User: The target is a cobalt transporter from Butyrivibrio, possibly just one domain of it: MSEHEHHHHEHGSIDSPEKLKALLHHMYHHNEEHTEELHAIVHALEDQGSPDLAAKVSQAIDEYTKGNKLLDETLKELP

The starting binder is an antibody Fv: VH: QVQLQQSGTELKKPGASVKISCKATGYTITSAFAEWIKQRPGHGLEWIGEILLGLGIINYNENFKGKATFTANTSSNTVYMQLSSLTSEDSAVYYCARGLRSWGMNYWGQGTLVTVSA VL: DIVMTQSQKFMSTSVGDRVSVTCKASQNLYGRFAWYQEKPGQSPKTLIYSTKYRRSGVPDRFTGSASGTDFTLTITNVQSEDLAEYFCQQSLEVPLTFGGGTKLEIK

In silico complex, binder last:
Amino acid sequence: MSEHEHHHHEHGSIDSPEKLKALLHHMYHHNEEHTEELHAIVHALEDQGSPDLAAKVSQAIDEYTKGNKLLDETLKELP
Amino acid sequence: QVQLQQSGTELKKPGASVKISCKATGYTITSAFAEWIKQRPGHGLEWIGEILLGLGIINYNENFKGKATFTANTSSNTVYMQLSSLTSEDSAVYYCARGLRSWGMNYWGQGTLVTVSA
Amino acid sequence: DIVMTQSQKFMSTSVGDRVSVTCKASQNLYGRFAWYQEKPGQSPKTLIYSTKYRRSGVPDRFTGSASGTDFTLTITNVQSEDLAEYFCQQSLEVPLTFGGGTKLEIK
């Protein structure tokens, strides 16, 4: 009688304040980790003699940092 | 390979102005911030401001608005800072630096000593 | 404005020692933090960027770390050439601000 459900991890059922906060907390830390990892790309572009491209990736990191700050502020304001 | 070469020592009288150049090699000055920093004996490092030509961004430290003006010549890959109405408080070493917010000021010029005396 | 505080203006140590230079930020920096070394007669040089990453060519005896808004530059096996002033700096928002500096003396 069981269905073969393909368990896509559904985050769409945010049905409690606790689940909302937990999901946002997870996404914030995930984004922080990816933002931190982009430094390796900046470093590689500098080493390959592409400093103008490295600067462009650094600008992207700056935008991610602004977004991450907003998520952190949202987390701190949640009850 | 990235280098910032600043213009030489300046001896000025009060009330004069000075224009410090910062020539970049190894990168295009429109791609990154050009940062300007003041260092006086017995004081730390003080951020004057920055320019990012590619995005049309100019930011001055409030303490230097009206004192410092940033310009650039993209054909010579050179940025400039002009200091106006010089006083003895403007006597310092001035640095330019390539700024990447995520990487900090990763290349610095050699510094330009400005001395203001009567 | 974000205030960067280096409460230790002077530190004295000996060759071979372990020393820690500290810096406190007035708010979270989200990784936008660097350490600079200024040796006598030289322009500042970036040691550590984004809190913990060493610049190419910086010896591995220099380590950056943070706990919240408390930032630390640790120097192990101190060498005579480490005689310098060390500055912290935030790059999260303008005006960009530096700590007041810590002068490290080698006995």

Where do they meet?

Reply: The site is helical and rich in acidic residues. Numbering sequentially along each chain, VH CDR-H1 lies against target P51 and D52, while CDR-H3 reaches from target V42 to D62. VL covers target E36, H39, T65, K69 and D72. All structures and outcomes here are computed, not measured, and come from comparing predicted interfaces.

User: What does VL R55Y + VL E93D do?

Reply: The pair is predicted to be tolerated, with no real change in rank. In CDR-L2, VL Y55 only grazes target E46, where arginine had no stable contact. Neither acid at VL 93, in CDR-L3, engages the target. The starting sequence remains the working design.

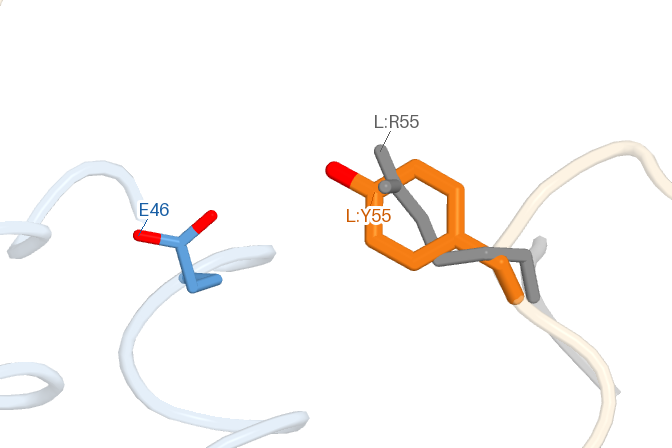
VL R55Y near target E46, with the old side chain gray, the new one orange and target residues blue. In every panel, a dashed line is a polar contact in that particular model; the text follows the consensus of the predictions, so the two can differ.

User: And VH S31H + VH W103Y?

Reply: This variant ranks lower and is dropped. VH S31 in CDR-H1 normally hydrogen-bonds to target D52 and, through a backbone bond, Q59. VH W103 in CDR-H3 rests on target V42, H43 and E46. The variant has no reliable pose, so I cannot say which interactions fail.

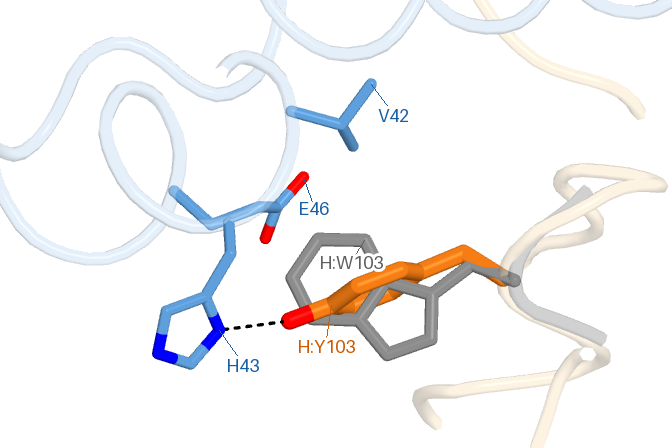
VH W103Y with target V42, H43 and E46.

User: How about VH S31P alone?

Reply: The rank is essentially unchanged, and serine stays. Proline has no hydroxyl to bond with target D52, but it lies against D52 and A55 and keeps the backbone bond to Q59. The added packing may offset the loss.

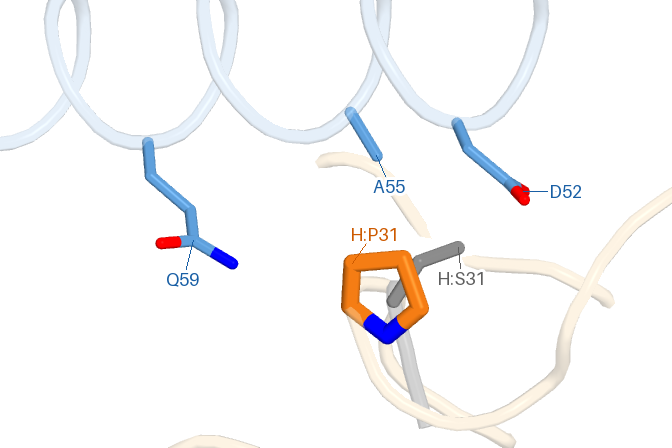
VH S31P with target D52, A55 and Q59.

User: What about VH W103L + VL G31L + VL K52S?

Reply: These are expected to enhance affinity, and the variant becomes the working design. The smaller VH L103 keeps target V42 and E46 but lets go of H43. In CDR-L1, VL L31 reaches target E36, which glycine could not, while VL S52 in CDR-L2 gives up lysine's faint touch there. The new leucine packing plausibly helps, though no substitution is isolated.

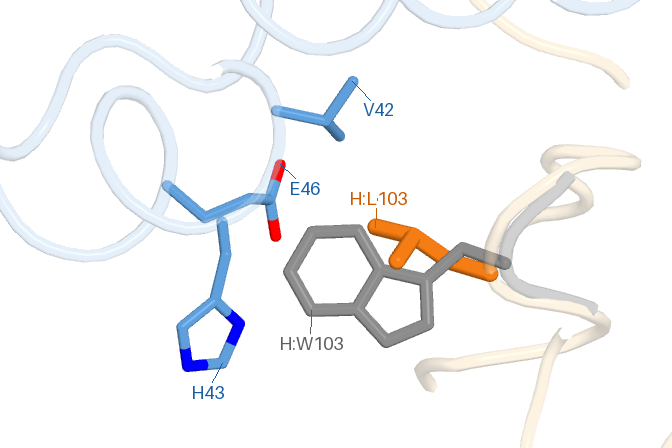
VH W103L with target V42, H43 and E46.

User: How does VH G26E + VL Y53H compare?

Reply: It ranks lower and is set aside. VL Y53 in CDR-L2 hydrogen-bonds to the backbone of target E36 and leans on H39, whereas the shorter histidine only skims both. That may explain the drop, since VH 26 in CDR-H1 just brushes target P51 either way.

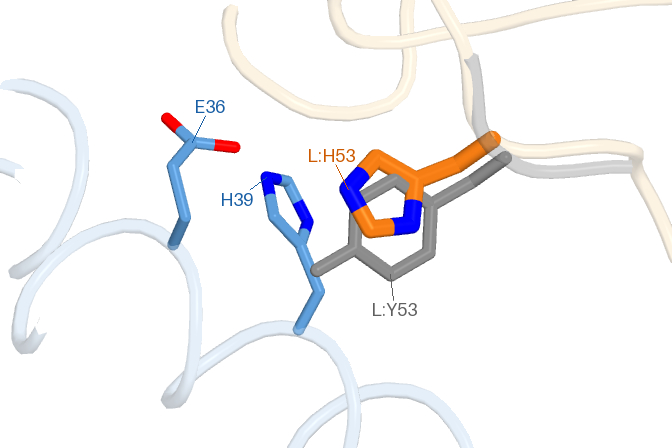
VL Y53H with target E36 and H39.

User: What happens with VH L52N + VL L31G + VL R32M?

Reply: The ranking holds level, so the working design stands. VL G31 loses target E36. Beside it, VL M32 keeps the packing on target T65 but not arginine's hydrogen bonds to H39 and T65. VH 52 in CDR-H2 stays at the fringe of target Q59. Compensation may come from elsewhere: VH L55 settles on Q59, and framework VL Y49 trades packing on target H39 for a hydrogen bond to H43.

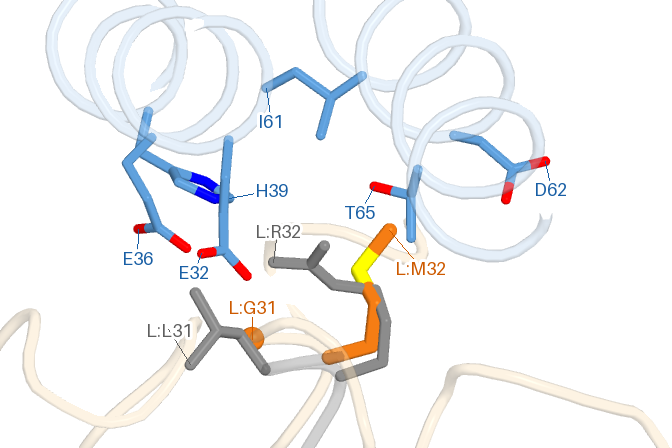
VL R32M and VL L31G with target E32, E36, H39, I61, D62 and T65.

User: And VH L103I + VL S50H?

Reply: That combination is predicted to be damaging and is not kept. VH I103 retains target E46 but loses V42. In CDR-L2, VL H50 preserves serine's contacts with target H39 and adds a hydrogen bond to E36, while VL R32 gains a salt bridge to target D62. Those polar gains do not rescue it, perhaps because isoleucine, branching nearer the backbone, fits the hydrophobic spot less well.

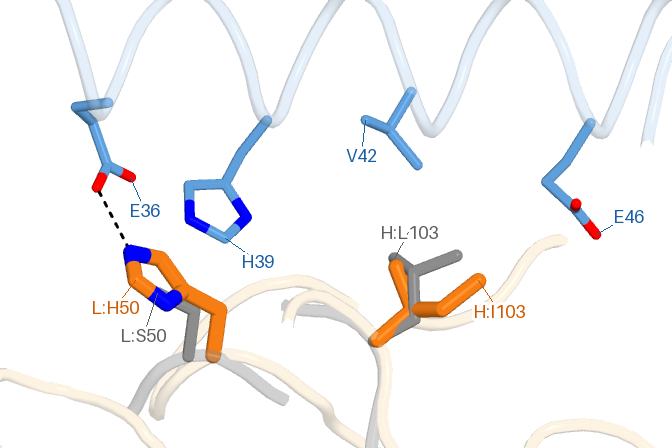
VL S50H and VH L103I with target E36, H39, V42 and E46.

User: What does VH L55F + VH Y107E give?

Reply: It ranks higher and takes over as the working design. In CDR-H2, the broad VH F55 ring lies against target Q59, which leucine hardly reached. In CDR-H3, VH E107 replaces a marginal tyrosine contact with a negative charge near target E46, normally unfavorable. VH S102 shifts from target S58 and I61 to hydrogen-bond with H39, VH L103 also meets H39, and VL L31 extends to target E32. The ring or this rearrangement could account for the gain.

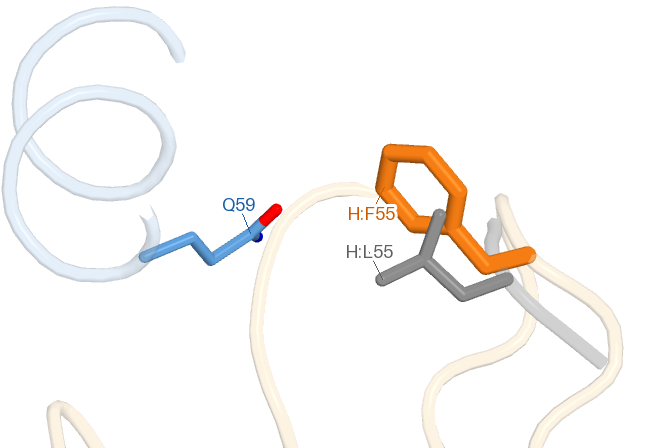
VH L55F with target Q59.

User: How about VH S31P + VL Y53H?

Reply: Predicted affinity falls sharply, so neither is adopted. VH P31 sits on target D52 and A55, but this time both of serine's hydrogen bonds, to D52 and Q59, disappear. VL 53 is now peripheral to target E36 with either residue. Proline's earlier tolerance may have depended on keeping the Q59 bond.

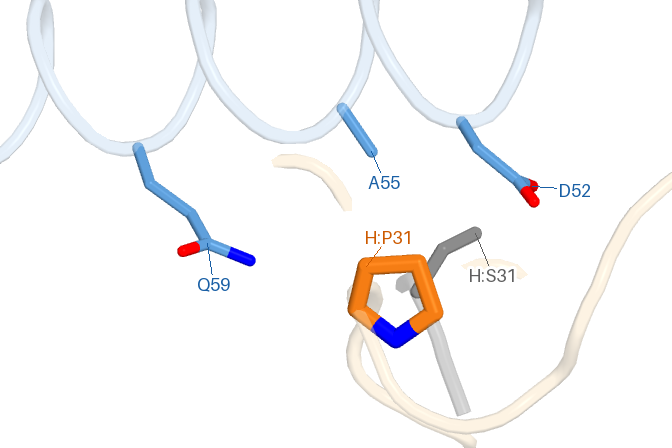
VH S31P with target D52, A55 and Q59.

User: And VH G54D by itself?

Reply: It is predicted to be advantageous and joins the working design. The contacts do not explain why: neither residue at this CDR-H2 position engages the target, and VH S31 even loses its backbone bond to target Q59. An effect on loop shape is conceivable.

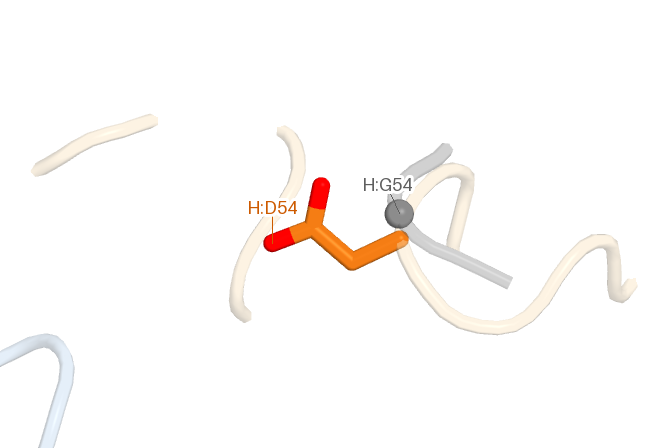
VH G54D, with no target residue near enough to be drawn.

User: What about VH S31P + VH L52K + VL R55Y?

Reply: This variant ranks far lower and is discarded. VH P31 leaves target D52 for P51 and A55, while VH T28 loses its bonds to D52 and VH Y27 its packing on P51. VH K52 abandons target Q59, where leucine had come to rest, and VL Y55 merely brushes target H43. Loosening both CDR-H1 and CDR-H2 is the likely cost.

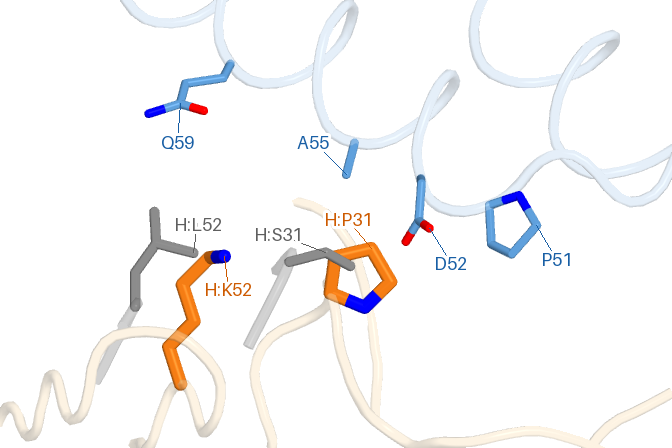
VH S31P and VH L52K with target P51, D52, A55 and Q59.

User: What does VL R32M do alone?

Reply: It is expected to reduce affinity, so arginine stays. VL R32 now forms a salt bridge with target E36, besides bonding to and resting on T65. Neutral methionine only skims target H39, I61, D62 and T65, and VH S102 and VH L103 lose H39. The salt bridge was absent from the design that tolerated methionine earlier, which may explain the difference.

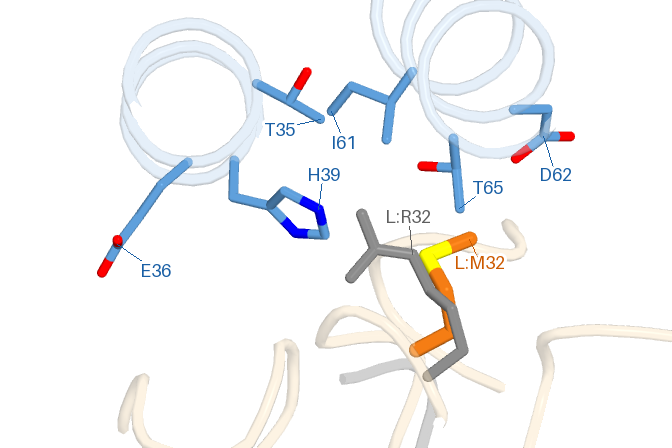
VL R32M with target T35, E36, H39, I61, D62 and T65.

User: And VH S31P + VL R32M?

Reply: The predicted damage is large, and the pair is rejected. VH P31 contacts only target A55, losing D52, and VL M32 exchanges target E36 and T65 for I61. The drop exceeds that of VL R32M alone, suggesting that proline adds its own penalty here.

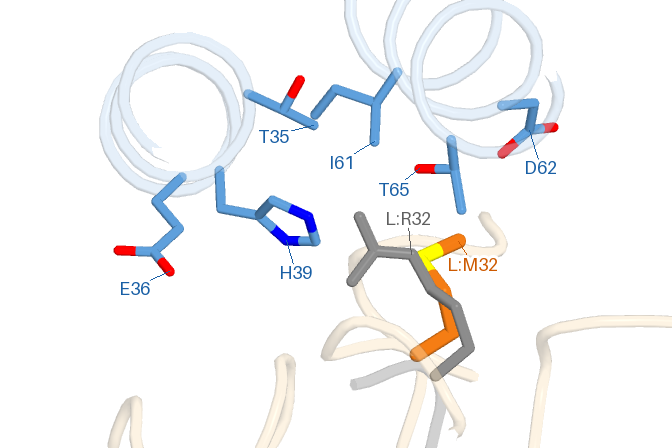
VL R32M with target T35, E36, H39, I61, D62 and T65.

User: How does VH S31P + VL Y53H fare with VH D54 in place?

Reply: Again it ranks far lower, and the working design is unchanged. Proline removes the hydroxyl that bonds to target D52, while the replaced VL Y53 only grazes target E36 and H39. The pose is too uncertain to describe new contacts.

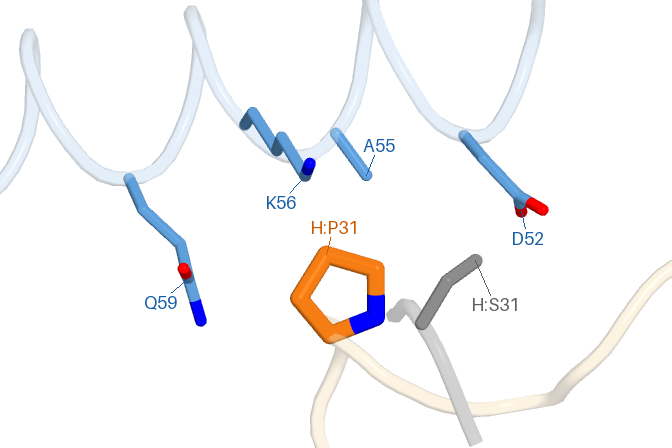
VH S31P with target D52, A55, K56 and Q59.

User: What about VH G26M + VH A32W + VH L103T?

Reply: A steep loss of affinity is predicted, so these are left out. In CDR-H1, VH G26 and VH A32 sit at the edges of target P51 and A55, while VH L103 covers target H39 and V42. The bulkier residues might crowd CDR-H1, and threonine offers less hydrophobic surface, but without a trustworthy pose both ideas are speculative.

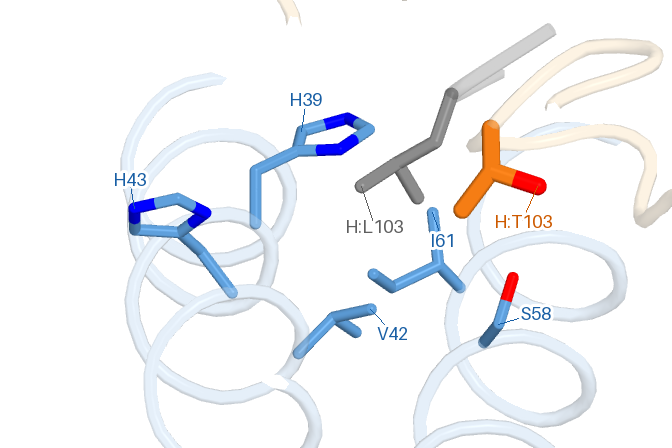
VH L103T with target H39, V42, H43, S58 and I61.

User: And VH N106L + VL L31I + VL Y53R?

Reply: This variant falls far down the ranking and is not retained. VL L31 normally lies across target E32 and E36, whereas VH N106 in CDR-H3 and VL Y53 only skirt target E46 and E36/H39, respectively. No dependable pose emerges, leaving the cause unresolved.

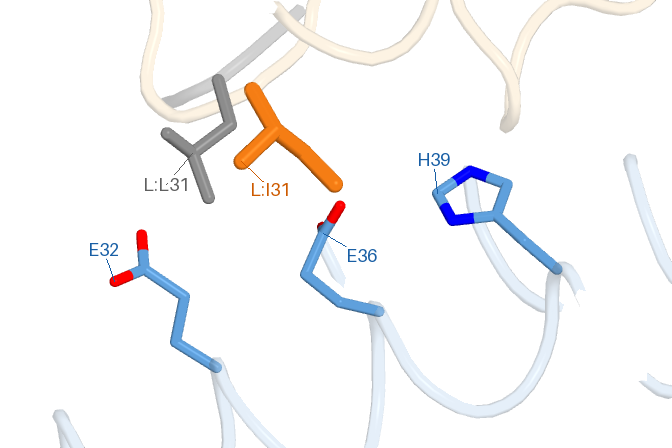
VL L31I with target E32, E36 and H39, the variant overlaid on the earlier design's pose.

User: Which design comes out best?

Reply: The one carrying VH G54D + L55F + W103L + Y107E and VL G31L + K52S. It ranks far above the start, and its predicted interface is moderately confident.

Its sequence is: VH: QVQLQQSGTELKKPGASVKISCKATGYTITSAFAEWIKQRPGHGLEWIGEILLDFGIINYNENFKGKATFTANTSSNTVYMQLSSLTSEDSAVYYCARGLRSLGMNEWGQGTLVTVSA VL: DIVMTQSQKFMSTSVGDRVSVTCKASQNLYLRFAWYQEKPGQSPKTLIYSTSYRRSGVPDRFTGSASGTDFTLTITNVQSEDLAEYFCQQSLEVPLTFGGGTKLEIK

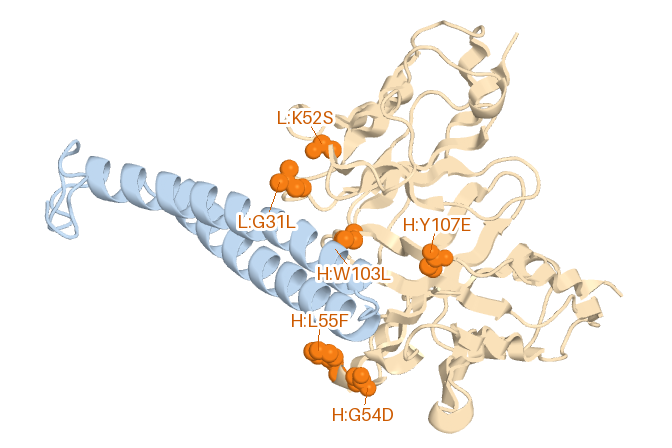
The final complex, with the target pale blue, the binder pale orange and side chains that differ from the start as orange spheres.

User: What does this target want from a binder?

Reply: The predictions favor polar anchors with hydrophobic packing between them. VH T28 and S31 supply small hydrogen-bonding side chains for target D52, and arginines at VH 98 and VL 32 pair with target E46 and E36. VL Y30 and Y49 combine ring packing with hydrogen bonds to target D72 and H43, while VH S102 bonds to target H39. Of these anchors, only VH 31 and VL 32 are probed by substitution.

For packing, the favored design places leucine at VH 103 on target H39 and V42, leucine at VL 31 on target E32 and E36, and VH L52 and F55 on target Q59. Each substitution among these arrives with others, so its individual value is uncertain. VH D54 helps without any direct contact.

The predictions argue against removing VL R32 once it pairs with target E36, and against proline at VH 31, which is tolerated alone in the starting design but ranks far lower in every combination. Replacing VL Y53, or putting isoleucine or threonine at VH 103, also accompanies lower ranks, though always alongside other changes.